Target, a thermonuclease family protein from a Bacteroidales bacterium: MLIIGIVLLLFQSPEYTGTIIHVTDGDTFVLQCEQGSIKIRMDGIDAPEKDQPFGSESTNFMKQYLYKKSTVKTNGVDRYGRTIGTLYVDGININLLSVQKGYSWHFKKYSSDPELSSAEVQAKKEKKGLWEDPDAIAPWEWRKLNSK

Starting antibody Fv: VH: EVQLQESGPSLVKPSQTLSLTCSVTGDSLTSPGLSWIRKFPGNKLEYMGYIYRGAGPHYHPSLKSRISITRDTSKNQYYLQLNSVTTEDTATYYCARITLRYWGQGTSVTVSS VL: DIVLTQSPATLSVTPGDSVSLSCRASQSVGKLLHWYQQKSHESPRLLIKYTSTLLSGIPSRFSGSGSGTDFTLSINSVETEDFGMYFCQQVKNSHRTFGGGTKLEIK

Computed backbone of the complex, before any changes:
């Protein structure tokens, strides 16, 4: 009788455990797990685009997690089929760490997470990572400038 | 007020390595990224590459095999190394903040036998 | 590689004239284009970032416009201090290519 309860719990809060096999950019990667290869968009953050200033640095920050055992706590799917989620490696929230170290912005249009907001404010104050540039431009503004 | 000053040889022989130093001083010294740019005779500018304090260098692809940009944070200095120079590397060399708001005065380098 | 072509190569004007300097890209750069001024015996100076945003301290007689492959730097009522070289730069990719420049000189 316990077997039915265990199956029901697995459907309530899907988490994927697997290995990162490809890093697309600073906020997008591919997880290889039991269910197959899943494209993950990191929840609540926006990393510089690959050709944007600090973009390849943000990508390289994520590449340190290539082939590491990882857990993704999902939060939906976007219209492009990417799973939105929070990446954990060795119990560390990498979405948060990326903002704390200045490799990503808090994406306030889609997230009101106060922890991400506080991390961004502190990273900016300490001039970490992308915040070395006092004229740093948000990735959503970069995409707007690049869309023509 | 940020000040950048390039220094190094004004004359280098072909096939040698060009080595330049950028010294950074002033009020906004905390953790600046730095770019190297050169201006050829005839007023053509070339963006050579850049480096952040906490992240590795990026180079213009046409220079990637010959260029090295490094830093010494204890001296607040940045270095440009360009290997195997030819007369076509004759230029005025500038260092600048990554945003190119603050430029050094430039240093003239002639590559000649 | 993205090539930027500036025209004219030289523009001779009288102080008080209004002028436009052209920059054409070999492929679209969106609005990812900057403008620089270099006066004689000076280092380049960033005037306009991202096509149309004037930097602090740049006179309002300078303006930028364009998108994609065609860009314009405009100077309303040229002053004697404005003579010198003007360069565009694409910042779409890491080449960060400069144009060949336009010399603005007194007639």
């Amino acid at each position: 009788m316990l077997i039915i309860g265990i199956v029901l719990l697995l459907f309530q809060s899907p988490e994927y455990t697997g290995t990162i096999i490809h890093v697309t950019d600073g906020d997008t990667f591919v997880l290889q797990c039991e269910q197959g290869s899943i494209k993950i968009r990191m929840d609540g953050i926006d990393a510089p685009e690959k050709d944007q200033p600090f973009g390849s640095e943000s990508t390289n920050f994520m590449k340190q997690y290539l082939y590491k055992k990882s857990t993704v706590k999902t939060n939906g799917v976007d219209r492009y089929g990417r799973t939105i989620g929070t990446l954990y490696v060795d119990g560390i929230n990498i979405n948060l760490l990326s903002v704390q170290k200045g490799y990503s912005w808090h994406f306030k249009k889609y997230s009101s997470d106060p922890e991400l907001s506080s991390a961004e404010v502190q990273a900016k104050k300490e001039k970490k990572g992308l915040w070395e540039d006092p004229d740093a431009i948000a990735p959503w503004e970069w995409r707007k400038l690049n869309s023509k | 007020e940020v000040q950048l000053q390039e220094s190094g040889p004004s004359l280098v022989k072909p096939s040698q390595t060009l080595s330049l130093t950028c010294s950074v001083t002033g009020d906004s010294l905390t953790s600046p990224g730095l770019s190297w740019i050169r201006k050829f005779p005839g007023n053509k500018l070339e963006y050579m590459g850049y480096i952040y304090r906490g992240a590795g260098p990026h180079y213009h692809p046409s220079l990637k095999s010959r260029i090295s940009i490094t830093r010494d944070t204890s001296k607040n200095q940045y270095y440009l190394q360009l290997n195997s120079v030819t007369t076509e590397d004759t230029a005025t060399y500038y260092c600048a903040r990554i945003t190119l708001r603050y430029w050094g005065q430039g240093t003239s380098v002639t590559v000649s036998s | 590689d993205i090539v930027l072509t500036q025209s004219p190569a030289t523009l001779s004007v009288t102080p008080g004239d209004s002028v436009s300097l052209s920059c054409r890209a070999s492929q679209s750069v969106g609005k990812l284009l900057h403008w620089y001024q270099q006066k004689s015996h000076e280092s380049p100076r960033l005037l306009i970032k991202y096509t149309s945003t004037l930097l602090s301290g740049i006179p309002s007689r300078f303006s930028g416009s364009g998108s994609g492959t065609d860009f314009t730097l405009s100077i309303n009522s040229v002053e004697t201090e404005d003579f010198g070289m003007y360069f565009c730069q694409q910042v779409k990719n890491s080449h960060r290519t400069f144009g060949g420049g336009t010399k603005l000189e007194i007639k």

Numbering runs sequentially along each chain; binder residues carry VH or VL, and unprefixed residues are the target's. The site offered VH an acidic surface (Glu57, Glu132, Asp133, Asp135) alongside Phe54, and VL a largely hydrophobic patch (Ile137, Trp142, Leu145) edged by Asn146. All structures and outcomes came from prediction, and binding was never measured.

Each candidate was made from, and compared with, the template: the best design so far, initially the starting Fv.

## Candidate 1: CDR-H2 and L1

VH G54V + VL V29I enlarged two peripheral residues, near Tyr103 and Glu132 and near Leu145 and Asn146, respectively. The candidate scored level with the template and was dropped. VH Val54 met Phe54 and made a backbone hydrogen bond to Glu132, without evident benefit.

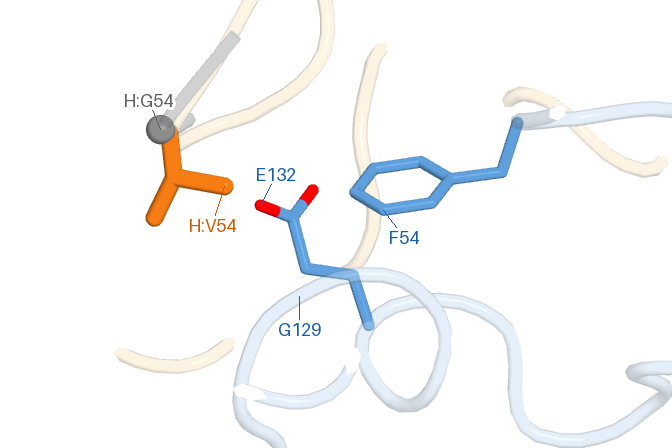
VH G54V, old residue gray and new orange, with target Phe54, Gly129 and Glu132 in blue. In every panel, a dashed line is a polar contact in that particular model; a bond that most other predictions lack is treated as absent in the text.

## Candidate 2: CDR-H1 and H2

VH G33Y + H58F replaced a glycine whose backbone bonded to Glu132 and a histidine hydrogen-bonded to Ser56 and Glu57. It was predicted to bind worse. VH Tyr33 reached Phe54 and Glu57, but VH Phe58, unable to hydrogen-bond through its ring, found no lasting partner. Lost backbone bonds to Glu132 may also have hurt.

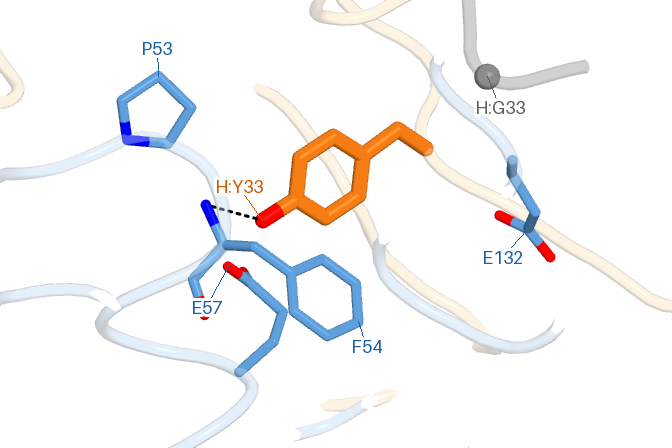
VH G33Y with Phe54, Glu57 and Glu132.

## Candidate 3: CDR-L1 and L3

VL L32S + K92S shortened a leucine lying against Trp142, Leu145 and Asn146, and a lysine hydrogen-bonded to Asn146. The pair scored below the template. VL Ser32 took over bonding to Asn146 but was probably too small and polar to cover the hydrophobic patch.

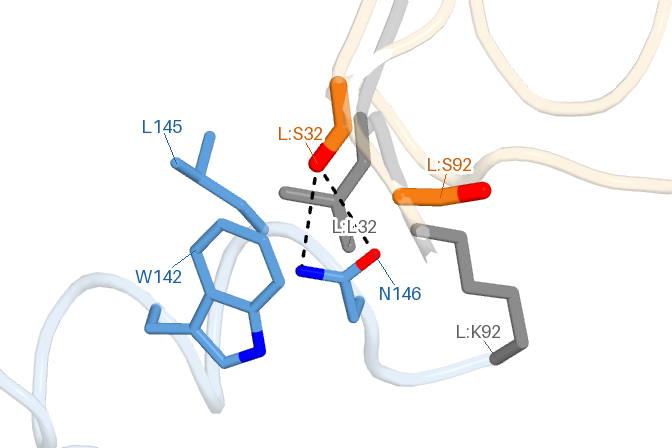
VL L32S + K92S with Trp142, Leu145 and Asn146.

## Candidate 4: CDR-L1 and L2

VL G30P + Y50R altered a glycine skimming the target's C-terminal end and a tyrosine resting on Ile137 and Leu145. It came out far behind in the prediction. VL Pro30 touched Leu145, while VL Arg50 paired with Asp135. That salt bridge apparently could not repay the lost aromatic packing, VH Arg101's own bridge to Asp135 and VL Lys31's backbone bond to Leu145.

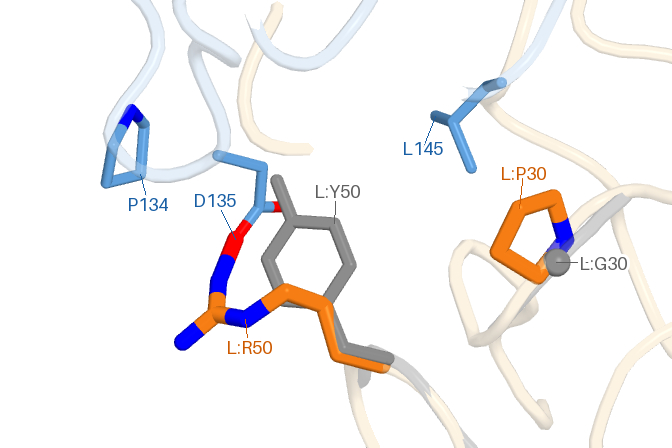
VL G30P + Y50R with Pro134, Asp135 and Leu145, the old binder overlaid on the new pose.

## Candidate 5: CDR-H3 and L3

VH T99S + VL S94R changed a threonine touching Asp133 and a serine with no stable partner. By the model, this was more likely to bind, and it became the template. VH Ser99 lay against Pro134 and Asp135. VL Arg94 hydrogen-bonded to Ser56 and formed a salt bridge with Glu57, which VH Tyr50 now also engaged. Better pairing with this acidic helix plausibly helped, though neither edit was tested alone.

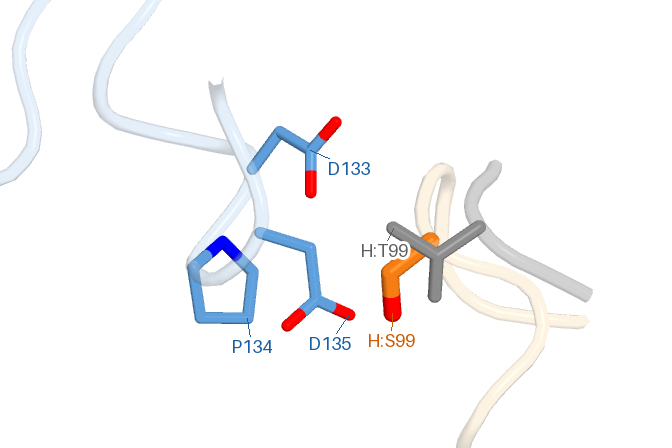
VH T99S with Asp133, Pro134 and Asp135.

## Candidate 6: CDR-H2

VH Y52F + A55V edited two residues contacting Phe54 and Glu57; the tyrosine also reached Glu132. Predicted binding was far worse. VH Phe52 lost Glu132 and VH Val55 lost Phe54, suggesting that even a hydroxyl or a little bulk could affect how this loop sat.

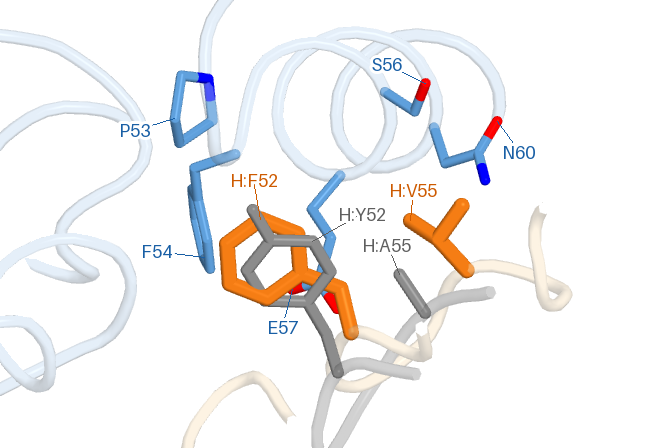
VH Y52F + A55V with Phe54, Ser56 and Glu57, the old binder overlaid on the new pose.

## Candidate 7: CDR-H2, H3 and L1

VH G54V + S99R + VL L32F enlarged the glycine near Glu132, the serine on Pro134 and Asp135, and the leucine on the hydrophobic patch. It scored far below the template. The model could not place the binder reliably, so contacts offered no explanation.

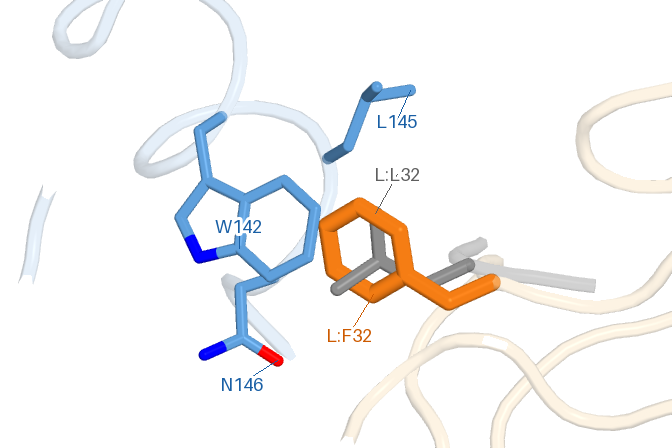
VL L32F with Trp142, Leu145 and Asn146.

## Candidate 8: CDR-H1 and H2

VH G33A + A55V + G56P changed the glycine bonded to Glu132, the alanine on Phe54 and Glu57, and a glycine grazing Glu57. It came out ahead in the prediction and became the template. VH Ala33 kept the backbone bond and added packing against Glu132, which gained a salt bridge from framework VH Arg71. VH Val55 contacted Glu57 and Tyr103; VH Pro56 lacked a partner but may have stiffened the loop. The valine's presence here cast suspicion on VH Y52F in candidate 6.

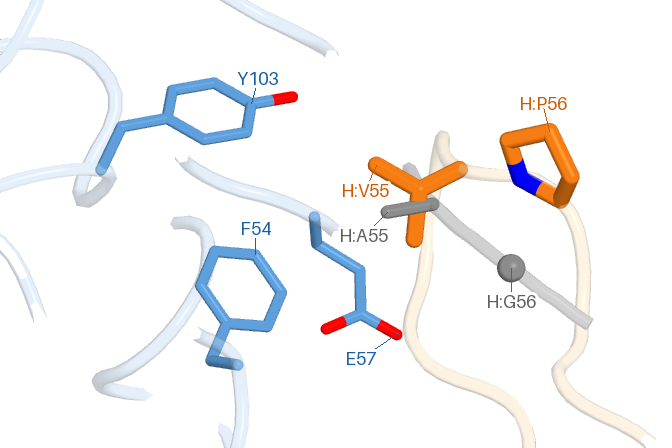
VH A55V + G56P with Phe54, Glu57 and Tyr103.

## Candidate 9: CDR-H1, H2 and H3

VH S31I + Y52P + I98L replaced a serine near Glu132, the tyrosine on Phe54 and Glu132, and an isoleucine on Asp133. The model rated it less likely to bind. The binder shifted: VH Leu98 retained Asp133, but VH Pro52 lay on Ser56 and Glu57, and VH Ala33 lost Glu132. Removing the aromatic ring may have unseated VH.

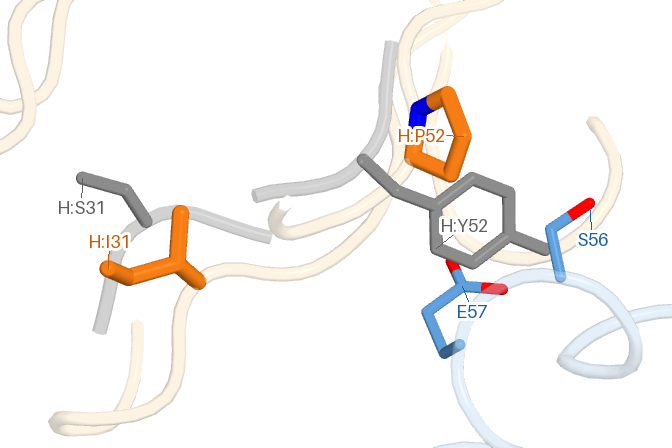
VH S31I + Y52P with Ser56 and Glu57, the old binder overlaid on the new pose.

## Candidate 10: CDR-H2 and L3

VH R53W + VL N93D exchanged an arginine that bonded to Lys127's backbone and paired with Glu132, and an asparagine close to Asp51. It scored far below the template. VH Trp53 kept only the backbone bond to Glu132, and VL Asp93 remained marginal. Losing a positive charge while adding a negative one probably suited this acidic surface poorly.

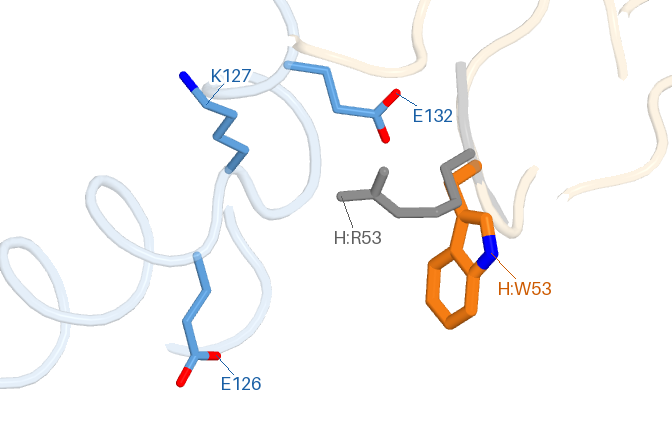
VH R53W with Glu126, Lys127 and Glu132.

## Candidate 11: CDR-H1 and L3

VH A33G + VL K92V removed the methyl group against Glu132 and the amine bonded to Asn146. It was predicted to bind far worse. VH Gly33 kept its backbone bond, and VL Val92 made one to Trp142. The lost packing, the lost Asn146 bond, or both could have been responsible.

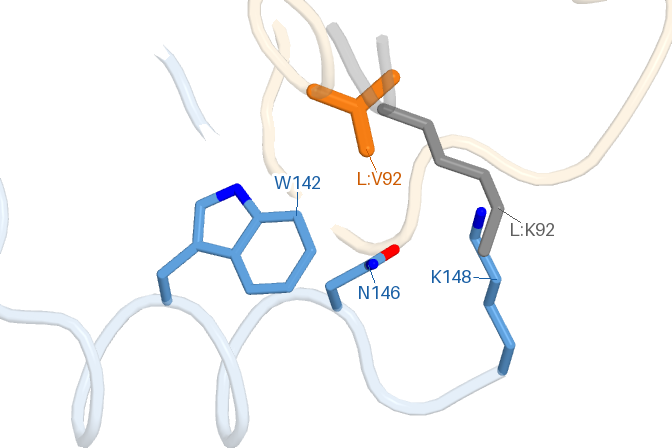
VL K92V with Trp142, Asn146 and Lys148.

## Candidate 12: CDR-H2 and L1

VH Y52L + VL G30W replaced the tyrosine on Phe54 and Glu132 and the glycine skirting Leu145, Asn146 and Lys148. The candidate fell far behind in the prediction. No trustworthy pose emerged, leaving the cause unresolved.

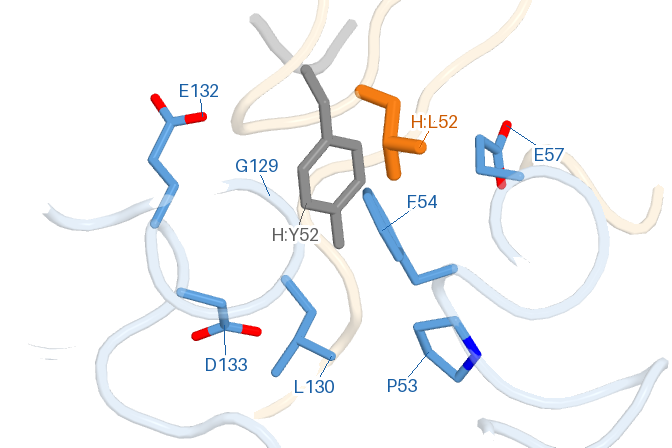
VH Y52L with Phe54, Glu57 and Glu132.

## Candidate 13: CDR-H3 and L3

VH R101D + VL R96L removed one arginine salt-bridged to Asp135 and another brushing Pro53. It scored above the template and replaced it. VH Asp101 sat near the like-charged Asp135, and VL Leu96 had no lasting target contact. Framework VL Lys49 regained a bridge to Asp135 that had vanished in candidate 8, perhaps compensating, but the contacts did not fully explain the gain.

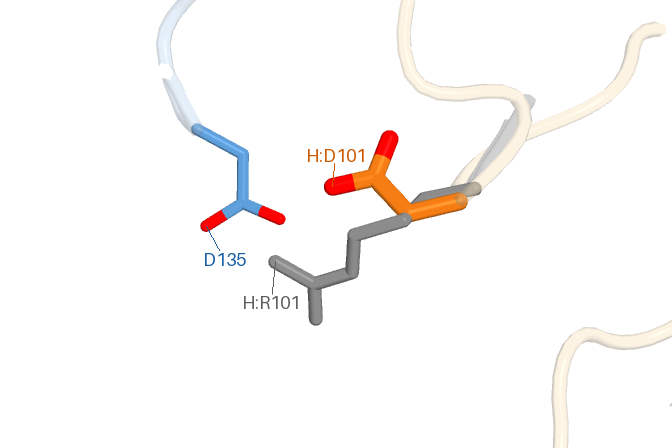
VH R101D with Asp135.

## Candidate 14: CDR-H2 and L3

VH Y50Q + VL R94G changed two partners of Glu57; the arginine also touched Ser56. Binding was far less likely, by the model. VH Gln50 kept a hydrogen bond but not the packing, and VL Gly94 bonded to Asp51's backbone instead. Loosening both holds on Glu57 together was probably costly.

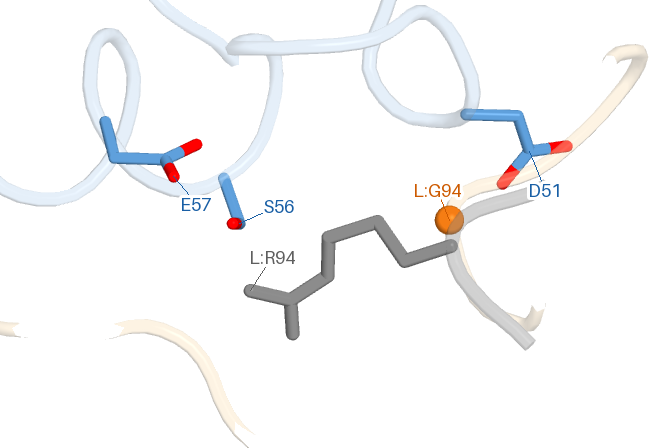
VL R94G with Asp51, Ser56 and Glu57.

## Candidate 15: CDR-H2 and L3

VH Y52R + VL R94K swapped the tyrosine on Phe54 and Glu132 and the arginine paired with Glu57. It scored far below the template. Yet VL Lys94 preserved the salt bridge, and VH Arg52 kept both neighbours, adding a bridge to Glu132 and bonds to the Gly129 and Leu130 backbones. Burying a charge may have cost more than these repaid; VH Tyr50 also lost its packing against Glu57.

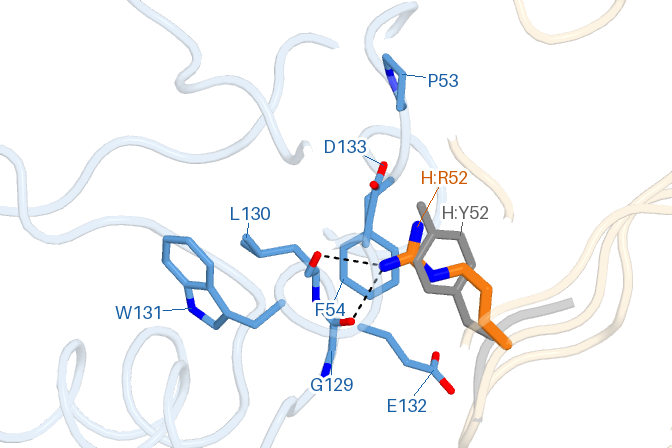
VH Y52R with Phe54, Gly129, Leu130 and Glu132.

## Candidate 16: CDR-H1 and L3

VH L29E + VL R94H changed a leucine just reaching Lys127 and the arginine on Ser56 and Glu57. The prediction was essentially unchanged, and the template stayed. VH Glu29 had no stable partner, while VL His94 touched Asp51 and bonded to Lys50's backbone, suggesting that the Glu57 salt bridge was replaceable.

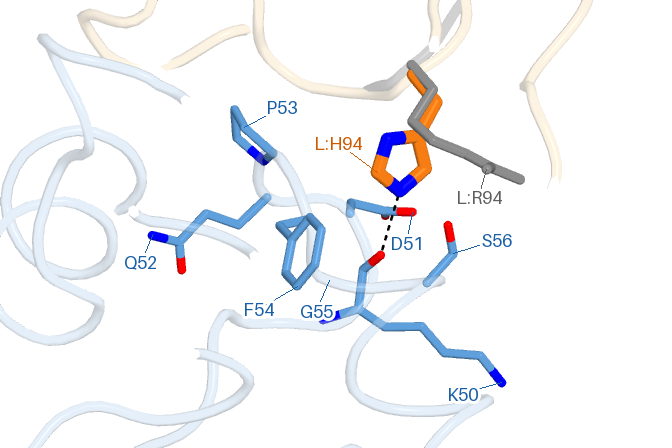
VL R94H with Lys50, Asp51 and Ser56.

## The resulting design

Candidate 13 was best overall: VH: EVQLQESGPSLVKPSQTLSLTCSVTGDSLTSPALSWIRKFPGNKLEYMGYIYRGVPPHYHPSLKSRISITRDTSKNQYYLQLNSVTTEDTATYYCARISLDYWGQGTSVTVSS VL: DIVLTQSPATLSVTPGDSVSLSCRASQSVGKLLHWYQQKSHESPRLLIKYTSTLLSGIPSRFSGSGSGTDFTLSINSVETEDFGMYFCQQVKNRHLTFGGGTKLEIK

It carried VH G33A + A55V + G56P + T99S + R101D and VL S94R + R96L, and was predicted to bind far better than the start, through a confidently modelled interface.

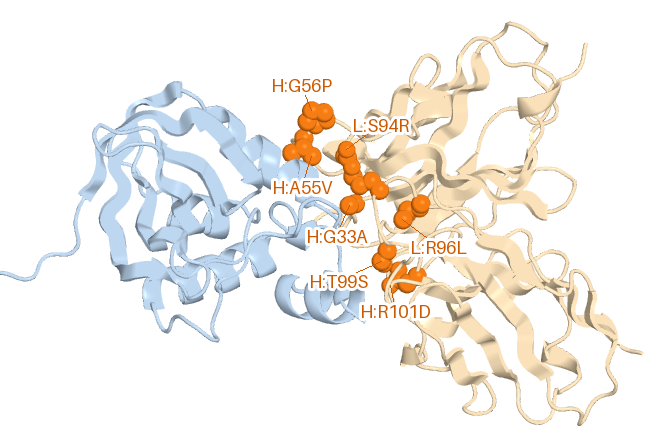
The final complex, target pale blue and binder pale orange, with side chains changed from the start as orange spheres.

In VH, the predictions favored surrounding Glu132 with a small Ala33, an aromatic Tyr52 and a positive Arg53. Every candidate replacing VH Tyr52 fell behind, although each carried other edits. Around Glu57, they favored packing from VH Tyr50 and VH Val55, with arginine at VL 94, where histidine also appeared tolerable. The hydrophobic patch was best served by nonpolar or aromatic side chains, VL Leu32 and VL Tyr50, with VL Lys92 donating a hydrogen bond to Asn146.

The predictions argued against trading that packing for small polar or charged residues, against bulk at VH 33, and against assuming that an extra salt bridge improves a design. Because edits always came in groups, these preferences for individual positions remained inferences.